The target was a DUF3558 domain-containing protein from Saccharopolyspora: MLKRGAILGASLAMTALLAACGSQTPDTGGEQSPETAQTESGSQISNPKDAAAVPPCDFLSAESASKLGLNPQGTDSSDSISRSCGWYTPDERDRLALGEIANRPLSSYLDNRSQFADFEELTIAGHPAVRANRNDPKELGTCSIFLATKDDQILSSMASRFDKTNDPCGLAQQALEAAVPSLPAAK

The starting design was a helical minibinder of 88 residues: GEEERAFLRETFRDARKRIATEPKTLLDYLARRIDIALEELPPEVAEHLFAMMAEFRWILNRGPPDSAEARRKLAEVLERYEEEAFRQ

Computed backbone of the complex, before any changes:
């Protein structure tokens, strides 16, 4: 099993490298606290967002949903796992769901890569994300992408395309690109 | 029709068995049933099963697939779609 999550631990080496490449030696000791403070709560996430502050069917505006080819009104599909909303295409054959999962770090996917036949680390709207699917999205017509809005919070995106040639992963990613910038900043 | 109902009955029965014994095989099974339905039955049969498969994928991709929690949620989804399929 390859541990892609272990690559994220290299952030310690990055901060040491930055300190070594600073201007002059005397400033590094006193200045490390502000830059090392970024590693306290969101070292991989420069602009954390809070999806829990948004009703699920507001994750996509009516305008954004329409631009993605979806009905402008979504349907709340929340359950015990996530606060979520689903949007259908006008012919109701395709669906895009966005869901916020509390208390879930992105490392829970990275550390379990071997459970997914389709797995790729991504950056979407400036946030770390993973595409993680048990089966080839081209075979099933469905694609899930999981994005870290902040530490321990996931915004998941799942697209289901009835016609397998219609790139469900592209739709799932486009929905995150539309939704994430509009989320409130995390405190 | 009766042909559609028999197909759905078999599909739900087999899916329920896989939820209980081998949930990792559930999505591949449903994909094959959806392909059969697309070729041989009215499209609403495949659409109904595809919607259920999407909810199963939502569950299976968000946590350990053979945990008691996942199996319980899969069974709840299956029951809802089964009830809907035969309500009319």
């Amino acid at each position: 099993m390859l541990k892609r999550g272990a690559i994220l631990g290299a952030s310690l080496a990055m901060t040491a490298l930055l300190a070594a490449c600073g201007s002059q030696t005397p400033d590094t000791g006193g200045e490390q606290s502000p830059e090392t403070a970024q590693t306290e709560s969101g070292s991989q996430i420069s602009n954390p967002k809070d999806a829990a502050a948004v009703p699920p069917c507001d994750f996509l505006s009516a305008e954004s949903a329409s631009k993605l080819g979806l009905n402008p009104q979504g349907t709340d599909s929340s359950d015990s796992i996530s606060r979520s909303c689903g949007w259908y295409t006008p012919d109701e054959r395709d669906r895009l769901a966005l869901g916020e999962i509390a208390n879930r770090p992105l490392s829970s996917y990275l550390d379990n890569r071997s459970q997914f036949a389709d797995f790729e680390e991504l950056t979407i709207a400036g946030h770390p994300a993973v595409r993680a699917n048990r089966n080839d999205p081209k075979e099933l017509g469905t694609c899930s992408i999981f994005l870290a809005t902040k530490d321990d919070q996931i915004l998941s995106s799942m697209a289901s395309r009835f016609d397998k040639t219609n790139d469900p992963c592209g739709l799932a990613q486009q929905a995150l690109e539309a939704a994430v910038p509009s989320l409130p900043a995390a405190k | 029709g009766e042909e559609e109902r028999a197909f759905l009955r078999e599909t739900f029965r087999d899916a329920r068995k896989r939820i209980a014994t081998e949930p990792k095989t559930l999505l591949d099974y449903l994909a094959r049933r959806i392909d059969i339905a697309l070729e041989e039955l009215p499209p609403e049969v495949a659409e109904h099963l595809f919607a259920m498969m999407a909810e199963f994928r939502w569950i299976l991709n968000r946590g350990p697939p053979d945990s008691a929690e996942a199996r319980r949620k899969l069974a709840e989804v299956l029951e809802r779609y089964e009830e809907e399929a035969f309500r009319q």

The site lay across the target's β-strands, which presented small polar residues such as Thr142, Ser144 and Ser160 alongside the hydrophobic Phe146 and Met158. Surrounding loops supplied Ile81, Phe162 and charged residues, including Asp79, Arg93, Arg104, Arg134 and Lys164. The binder met this surface mainly with helix 3, supported by helices 2 and 4.

All structures, and all judgments of whether binding rose, fell or held, came from computation rather than measurement. Each design was made from, and compared with, the best sequence up to that point, called the parent sequence.

## Design 1: positions 62 and 73

Mutating arginine 62 to tyrosine and lysine 73 to threonine was predicted to be deleterious. In the parent sequence, Arg62 on helix 3 formed a salt bridge with target Asp79, lay against Ile81, and hydrogen-bonded to Ser82 and, through its own backbone, Arg104. Lys73 on helix 4 engaged target Ser80 and Ile81. The mutant could not be placed reliably, so its contacts were unknown, and neither mutation could be blamed alone.

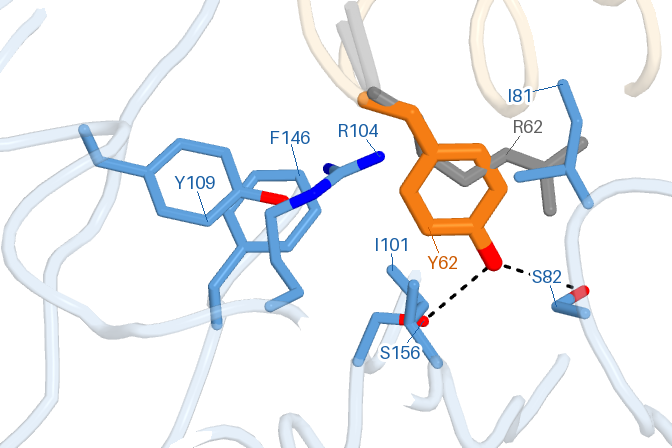
Arginine 62 to tyrosine, with the old side chain gray, the new one orange, and target residues including Ile81, Ser82 and Arg104 blue. The close-ups each come from a single predicted structure, whose polar contacts are dashed; the discussion ignores those that don't recur across predictions.

## Design 2: position 62

Arginine 62 to glutamine, by itself, gave a poorer predicted binder. Again no dependable arrangement of the complex emerged. Glutamine is shorter than arginine and uncharged, so it may have given up the salt bridge to target Asp79 without gaining anything in exchange.

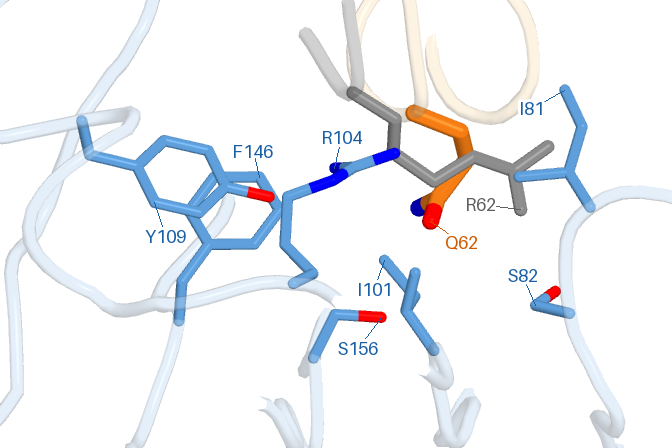
Arginine 62 to glutamine, with target Ile81, Ser82 and Arg104.

## Design 3: position 38

With leucine 38 mutated to lysine, computed binding went up sharply. Leucine, on helix 2, had rested against target Phe162. Lysine kept that contact and added a hydrogen bond to the Phe162 backbone, while binder Arg57 gained packing against target Asn133. A hydrocarbon stem with a polar tip plausibly suited this loop, although such modest changes did not fully explain so large a gain. This design became the parent sequence.

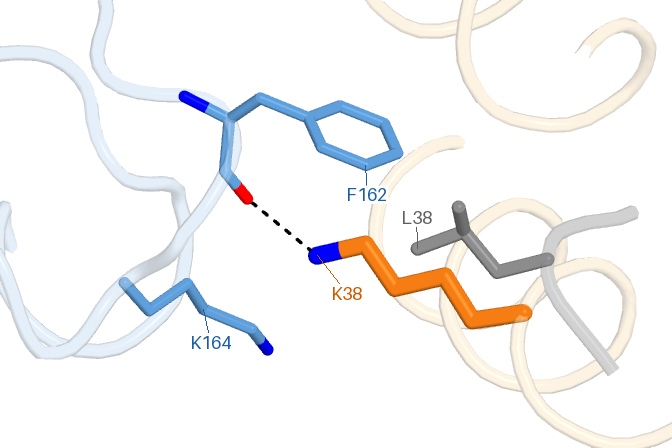
Leucine 38 to lysine, beside target Phe162 and Lys164.

## Design 4: position 57

Arginine 57 to aspartate was expected to enhance affinity greatly. From helix 3, arginine had hydrogen-bonded to target Asn133 and Thr142 and reached Met158, whereas aspartate retained just the Thr142 bond. The binder shifted, however, so that its Asn61 gained contacts with target Ser144 and the Arg134 backbone, and its Arg62 met Phe146. The shorter side chain probably let its neighbours seat better, and negative charge may have suited a site rimmed with arginines. Asp57 was carried forward.

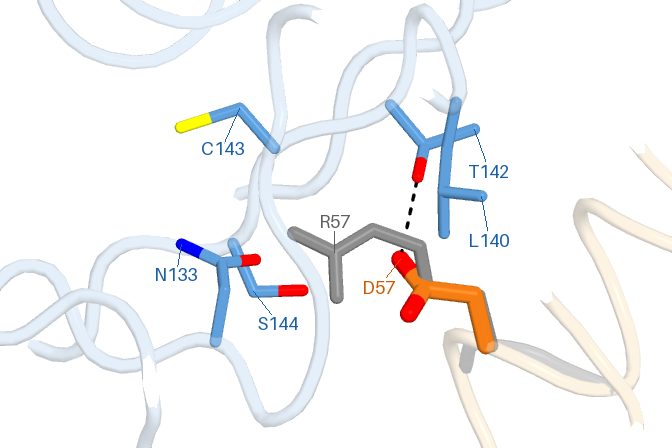
Arginine 57 to aspartate near target Asn133, Thr142 and Ser144, with the old binder superimposed on the new pose.

## Design 5: position 50

Changing phenylalanine 50 to arginine was predicted to be strongly deleterious. The ring, on helix 3, had nestled against target Thr142, Ser160, Arg161 and Phe162. Arginine hydrogen-bonded to the Leu140 and Arg161 backbones but lost the packing with Thr142 and Ser160. The binder also moved, and its Asn61 and Arg62 came off target Phe146. New hydrogen bonds apparently could not replace a well-fitted aromatic ring.

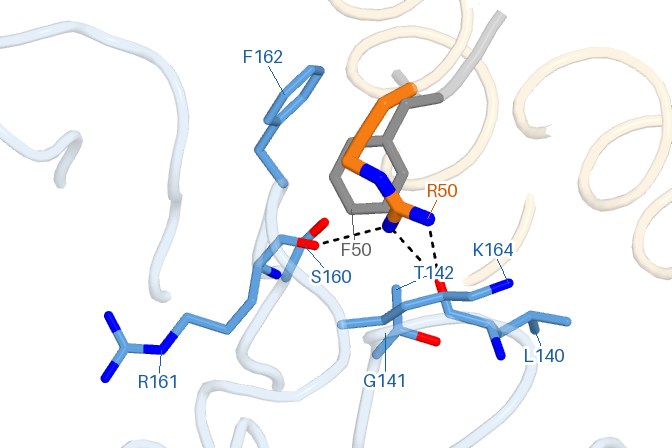
Phenylalanine 50 to arginine, among target Leu140, Thr142, Arg161 and Phe162.

## Design 6: position 31

Alanine 31 to serine was predicted to be neutral and was not kept. This helix 2 alanine only grazed target Glu139 and Leu140, and serine did likewise while also brushing Lys164. The binder shifted, but the added hydroxyl found no firm partner.

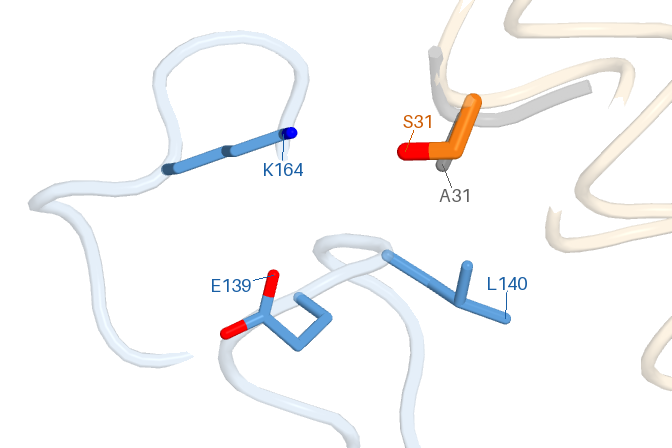
Alanine 31 to serine, with target Glu139, Leu140 and Lys164.

## Design 7: positions 50 and 84

Combining phenylalanine 50 to proline with glutamate 84 to glutamine produced a far poorer predicted binder. Its placement on the target was uncertain. Glu84 on helix 4 had hardly reached target Lys3, so proline was the likelier cause, though it was not tested alone. It removed the ring that met target Phe162, and it lacks the backbone NH that a helix uses for hydrogen bonding.

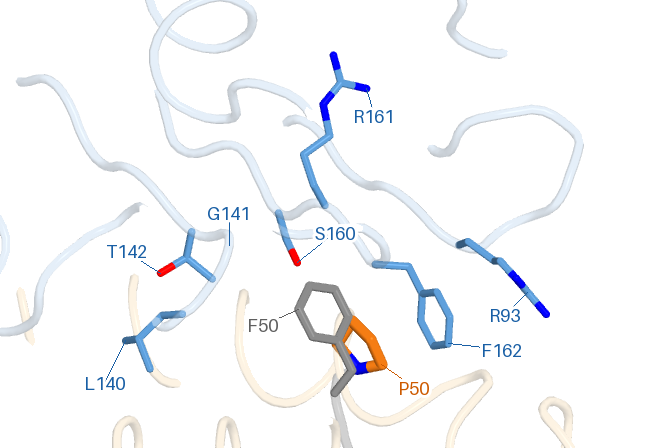
Phenylalanine 50 to proline, with target Thr142, Ser160, Arg161 and Phe162.

## Design 8: position 60

Computed binding held steady when leucine 60 was mutated to lysine. Both residues hydrogen-bonded to target Arg134 through the helix 3 backbone, which probably made the side chain unimportant. Elsewhere, binder Asn61 gained packing with target Asn133, while binder Trp58 lost it with Ala97. The parent sequence kept leucine.

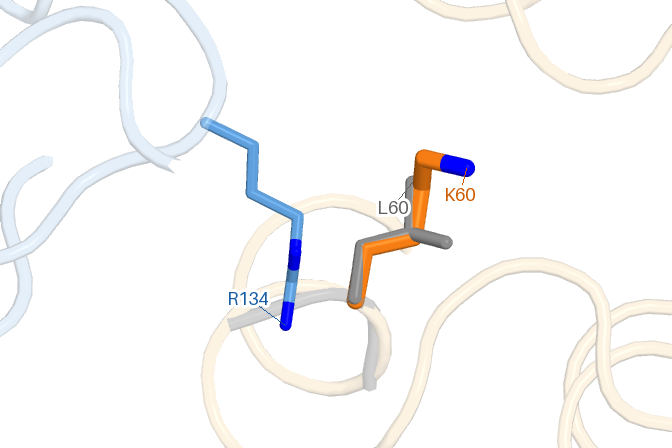
Leucine 60 to lysine, next to target Arg134.

## Design 9: positions 35 and 80

Aspartate 35 to glutamine and arginine 80 to asparagine were together predicted to be neutral. On helix 2, the salt bridge from Asp35 to target Lys164 dwindled to a glancing contact. On helix 4, position 80 lost its faint contact with target Ser11. The bridge therefore seemed dispensable, as solvent-exposed ion pairs often are. Neither mutation was retained.

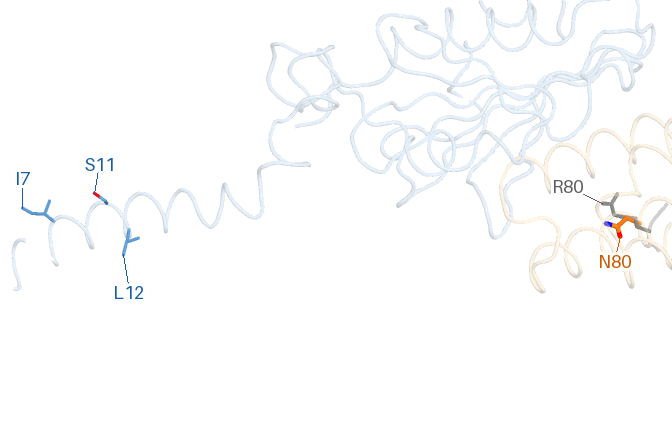
Arginine 80 to asparagine, with target Ile7, Ser11 and Leu12.

## Design 10: positions 45 and 50

The design carrying valine 45 to tryptophan and phenylalanine 50 to aspartate was predicted to bind much worse. Val45 on helix 3 had made no lasting contact with the target, and the mutant yielded no trustworthy model of the complex. Exchanging the Phe50 ring for a small charged group was a plausible cause, but the bulky tryptophan could also have contributed.

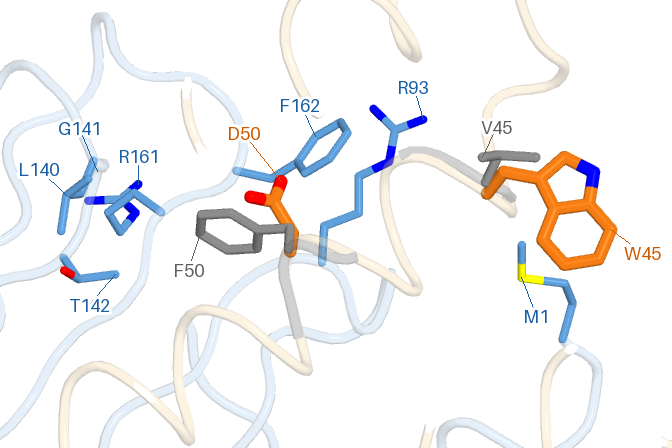
Phenylalanine 50 to aspartate and valine 45 to tryptophan, overlaid on the earlier design's pose, with target Arg93, Thr142 and Phe162.

## Design 11: positions 62 and 63

Arginine 62 to aspartate, paired with glycine 63 to asparagine, left computed binding about the same. Asp62 gave up target Asp79, Ile81, Ser82 and Ile101 but formed a salt bridge with Arg104 and a hydrogen bond with Tyr109. In the adjoining loop, Asn63 lost glycine's backbone bond to target Arg134. The binder repositioned, bringing its Glu55 and Trp58 to target Arg95. Arg62 thus appeared replaceable when other contacts compensated. The parent sequence was unchanged.

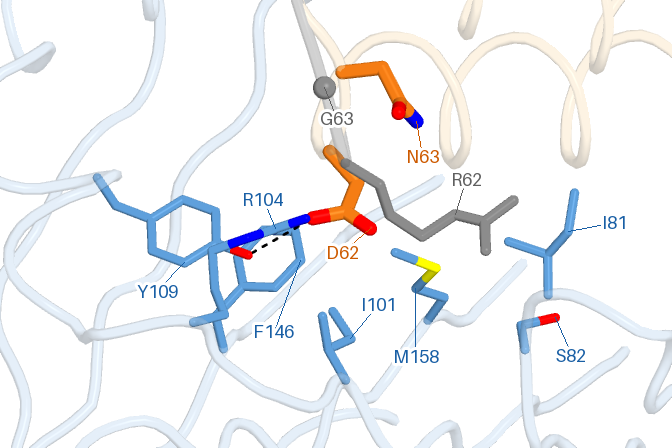
Arginine 62 to aspartate and glycine 63 to asparagine, with target Ile81, Arg104, Tyr109 and Phe146.

## Design 12: positions 27 and 63

Mutating leucine 27 to isoleucine and glycine 63 to leucine was predicted to be beneficial. Ile27 on helix 2 touched target Asn135 and Leu140, just as leucine had. Leu63 traded glycine's backbone bond to target Arg134 for hydrophobic contact with Ile81. Binder Asp57 and Trp58 gained hydrogen bonds to target Asn135 and Ser156, respectively.

Meanwhile, binder Arg62 lost its bridge to Asp79 and Lys38 its bond to the Phe162 backbone, suggesting that neither interaction was essential. The new packing at Ile81 was an attractive explanation, but neither mutation was tested separately. Both entered the parent sequence.

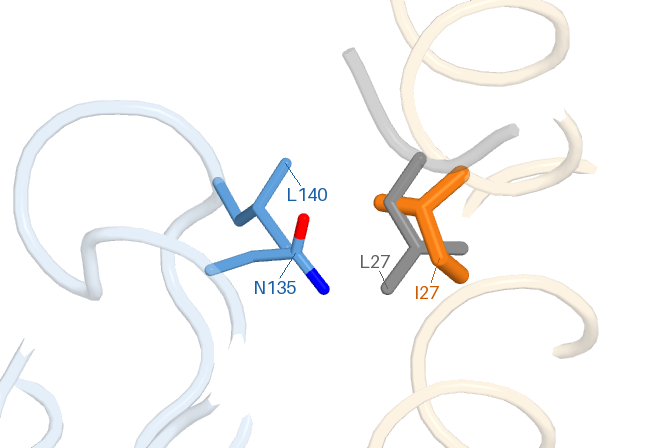
Leucine 27 to isoleucine, beside target Asn135 and Leu140.

## Design 13: position 28

Aspartate 28 to tyrosine was expected to leave affinity essentially unchanged. In the parent sequence, this helix 2 residue only skimmed target Asn135, and tyrosine made no persistent contact. There was seemingly little to lose or gain here, and aspartate stayed.

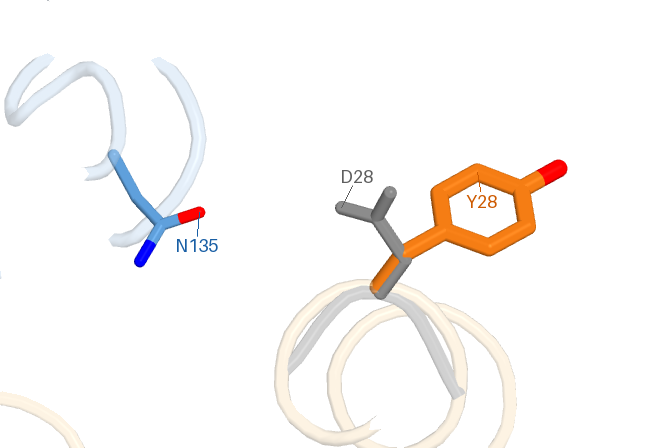
Aspartate 28 to tyrosine, with target Asn135.

## Design 14: position 57

Computed binding went down steeply on reverting aspartate 57 to arginine. Arginine preserved the contacts with target Asn135, Leu140 and Thr142 and added Asn133 and Met158. Yet the binder shifted: its Trp58 lost the hydrogen bond to target Ser156, its Ile59 left Ile81, and its Asn61 lost a backbone bond to Tyr109. Binder Lys38 also approached the like-charged target Lys164. As design 4 had suggested, arginine seemed to make its own contacts at its neighbours' expense.

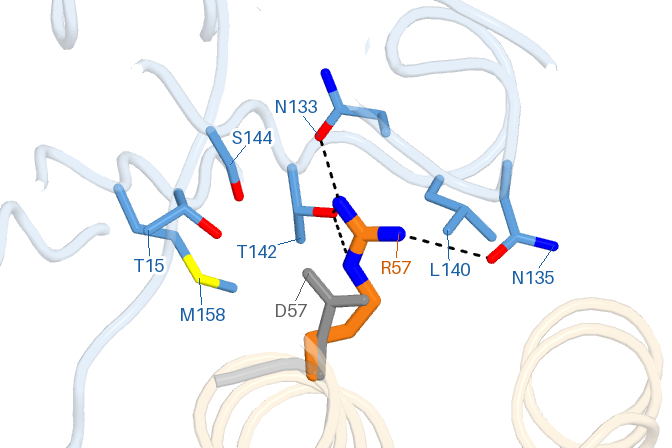
Aspartate 57 to arginine near target Asn133, Asn135, Thr142 and Met158, with the old binder superimposed on the new pose.

## Design 15: position 50

Phenylalanine 50 to glutamate was expected to reduce affinity severely. All the ring's packing against target Thr142 and Ser160 through Phe162 vanished, leaving only a marginal contact with Lys164. The binder moved, and its Trp58 and Ile59 lost packing too. A carboxylate is costly to remove from water, which probably made it a poor occupant of this patch.

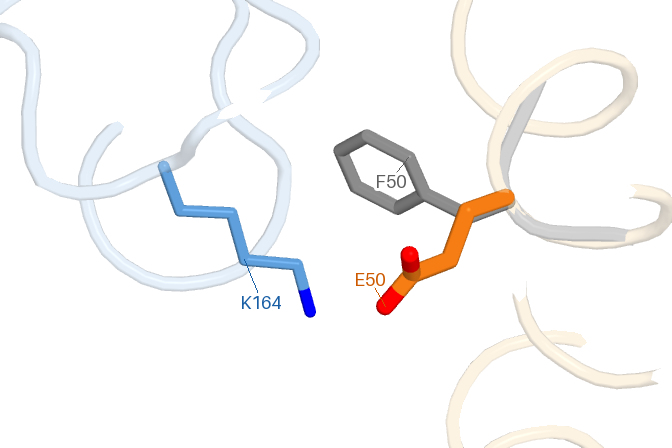
Phenylalanine 50 to glutamate near target Lys164, with the old binder overlaid on the new pose.

## Design 16: positions 50 and 54

The design with phenylalanine 50 to arginine and alanine 54 to aspartate was predicted to bind worse. Arg50 hydrogen-bonded to target Ser160 and the backbones of Leu140, Gly141 and Arg161, but of the ring's packing partners it kept only Phe162. One helical turn away, Asp54 turned alanine's slight contacts into packing with target Met158 and a hydrogen bond to Ser160. These may have softened the loss relative to design 5, although the parent sequences differed.

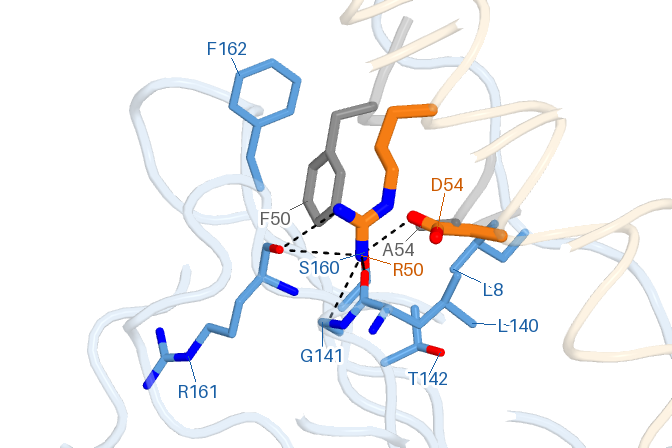
Phenylalanine 50 to arginine and alanine 54 to aspartate, with target Leu140, Gly141, Ser160 and Phe162.

## Design 17: position 60

Leucine 60 to glutamate was predicted to be neutral. A salt bridge to target Arg134 replaced the backbone hydrogen bond to that residue. Since leucine, lysine and glutamate all fared similarly, charge here apparently mattered little, and the mutation was not adopted.

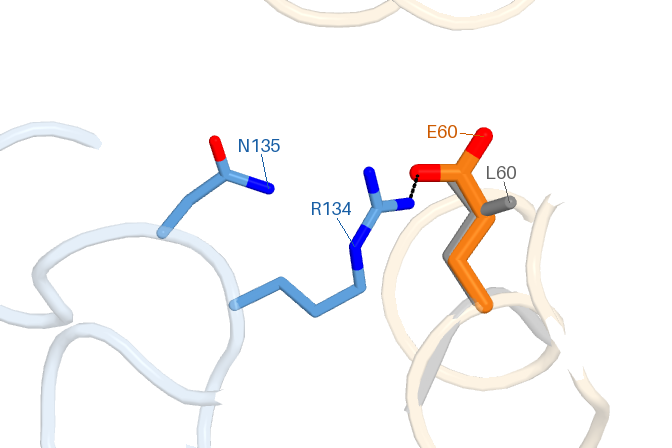
Leucine 60 to glutamate, beside target Arg134 and Asn135.

## Design 18: position 53

Methionine 53 to tryptophan made a much poorer predicted binder. Either side chain leaned from helix 3 onto target Leu140, but the neighbours changed. Binder Phe50 lost packing with target Thr142, Asp57 its bond to Asn135, and Trp58 its contact with Gly99, although Lys38 regained its bond to the Phe162 backbone. The rigid indole probably crowded a space that flexible methionine had fitted.

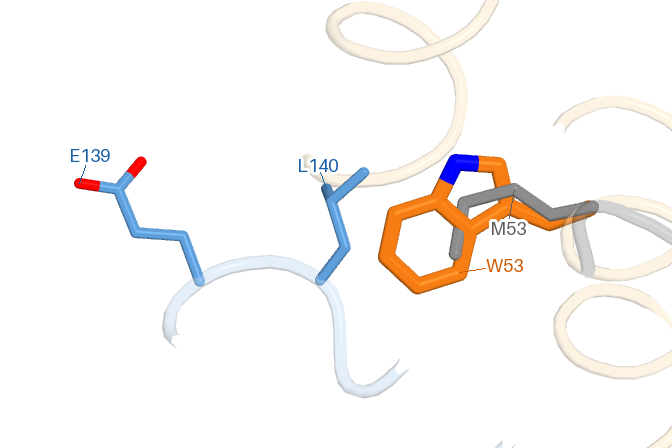
Methionine 53 to tryptophan, with target Glu139 and Leu140.

## The resulting sequence

The best predicted binder overall was design 12, which ranked far above the starting design: GEEERAFLRETFRDARKRIATEPKTLIDYLARRIDIAKEELPPEVAEHLFAMMAEFDWILNRLPPDSAEARRKLAEVLERYEEEAFRQ

It carried leucine 27 to isoleucine, leucine 38 to lysine, arginine 57 to aspartate and glycine 63 to leucine, and its interface was modelled with confidence.

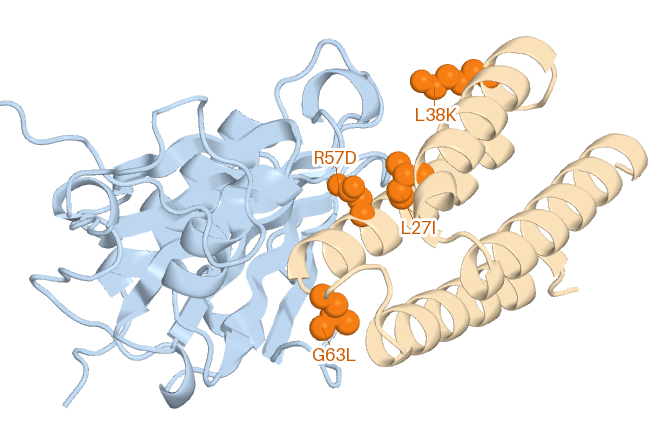
The whole final complex, with the target pale blue, the binder pale orange, and side chains that differ from the start as orange spheres.

## What the predictions favored

The predictions favored a closely seated helix 3. This meant phenylalanine at binder position 50 against target Thr142 and Ser160 through Phe162, flexible methionine at 53 against Leu140, and short, acidic aspartate at 57 bonding to Asn135 and Thr142. Binder Trp58 and Asn61 also made extensive contacts with the strands, although neither was varied.

Around this core, the models preferred lysine to leucine at 38, beside target Phe162, and favored the hydrophobic pair of Ile27 and Leu63, which met target Leu140 and Ile81, respectively. Arginine served well at 62, where aspartate was tolerated alongside Asn63 and a rearranged interface. The mutations tried at 28, 31, 35, 60 and 80 made little predicted difference.

The changes to avoid were charged residues or proline at 50, tryptophan at 53, arginine at 57, and removal of Arg62 without compensating contacts. Overall, the predictions favored side chains that preserved the fit of their neighbours over those that merely added hydrogen bonds or salt bridges of their own.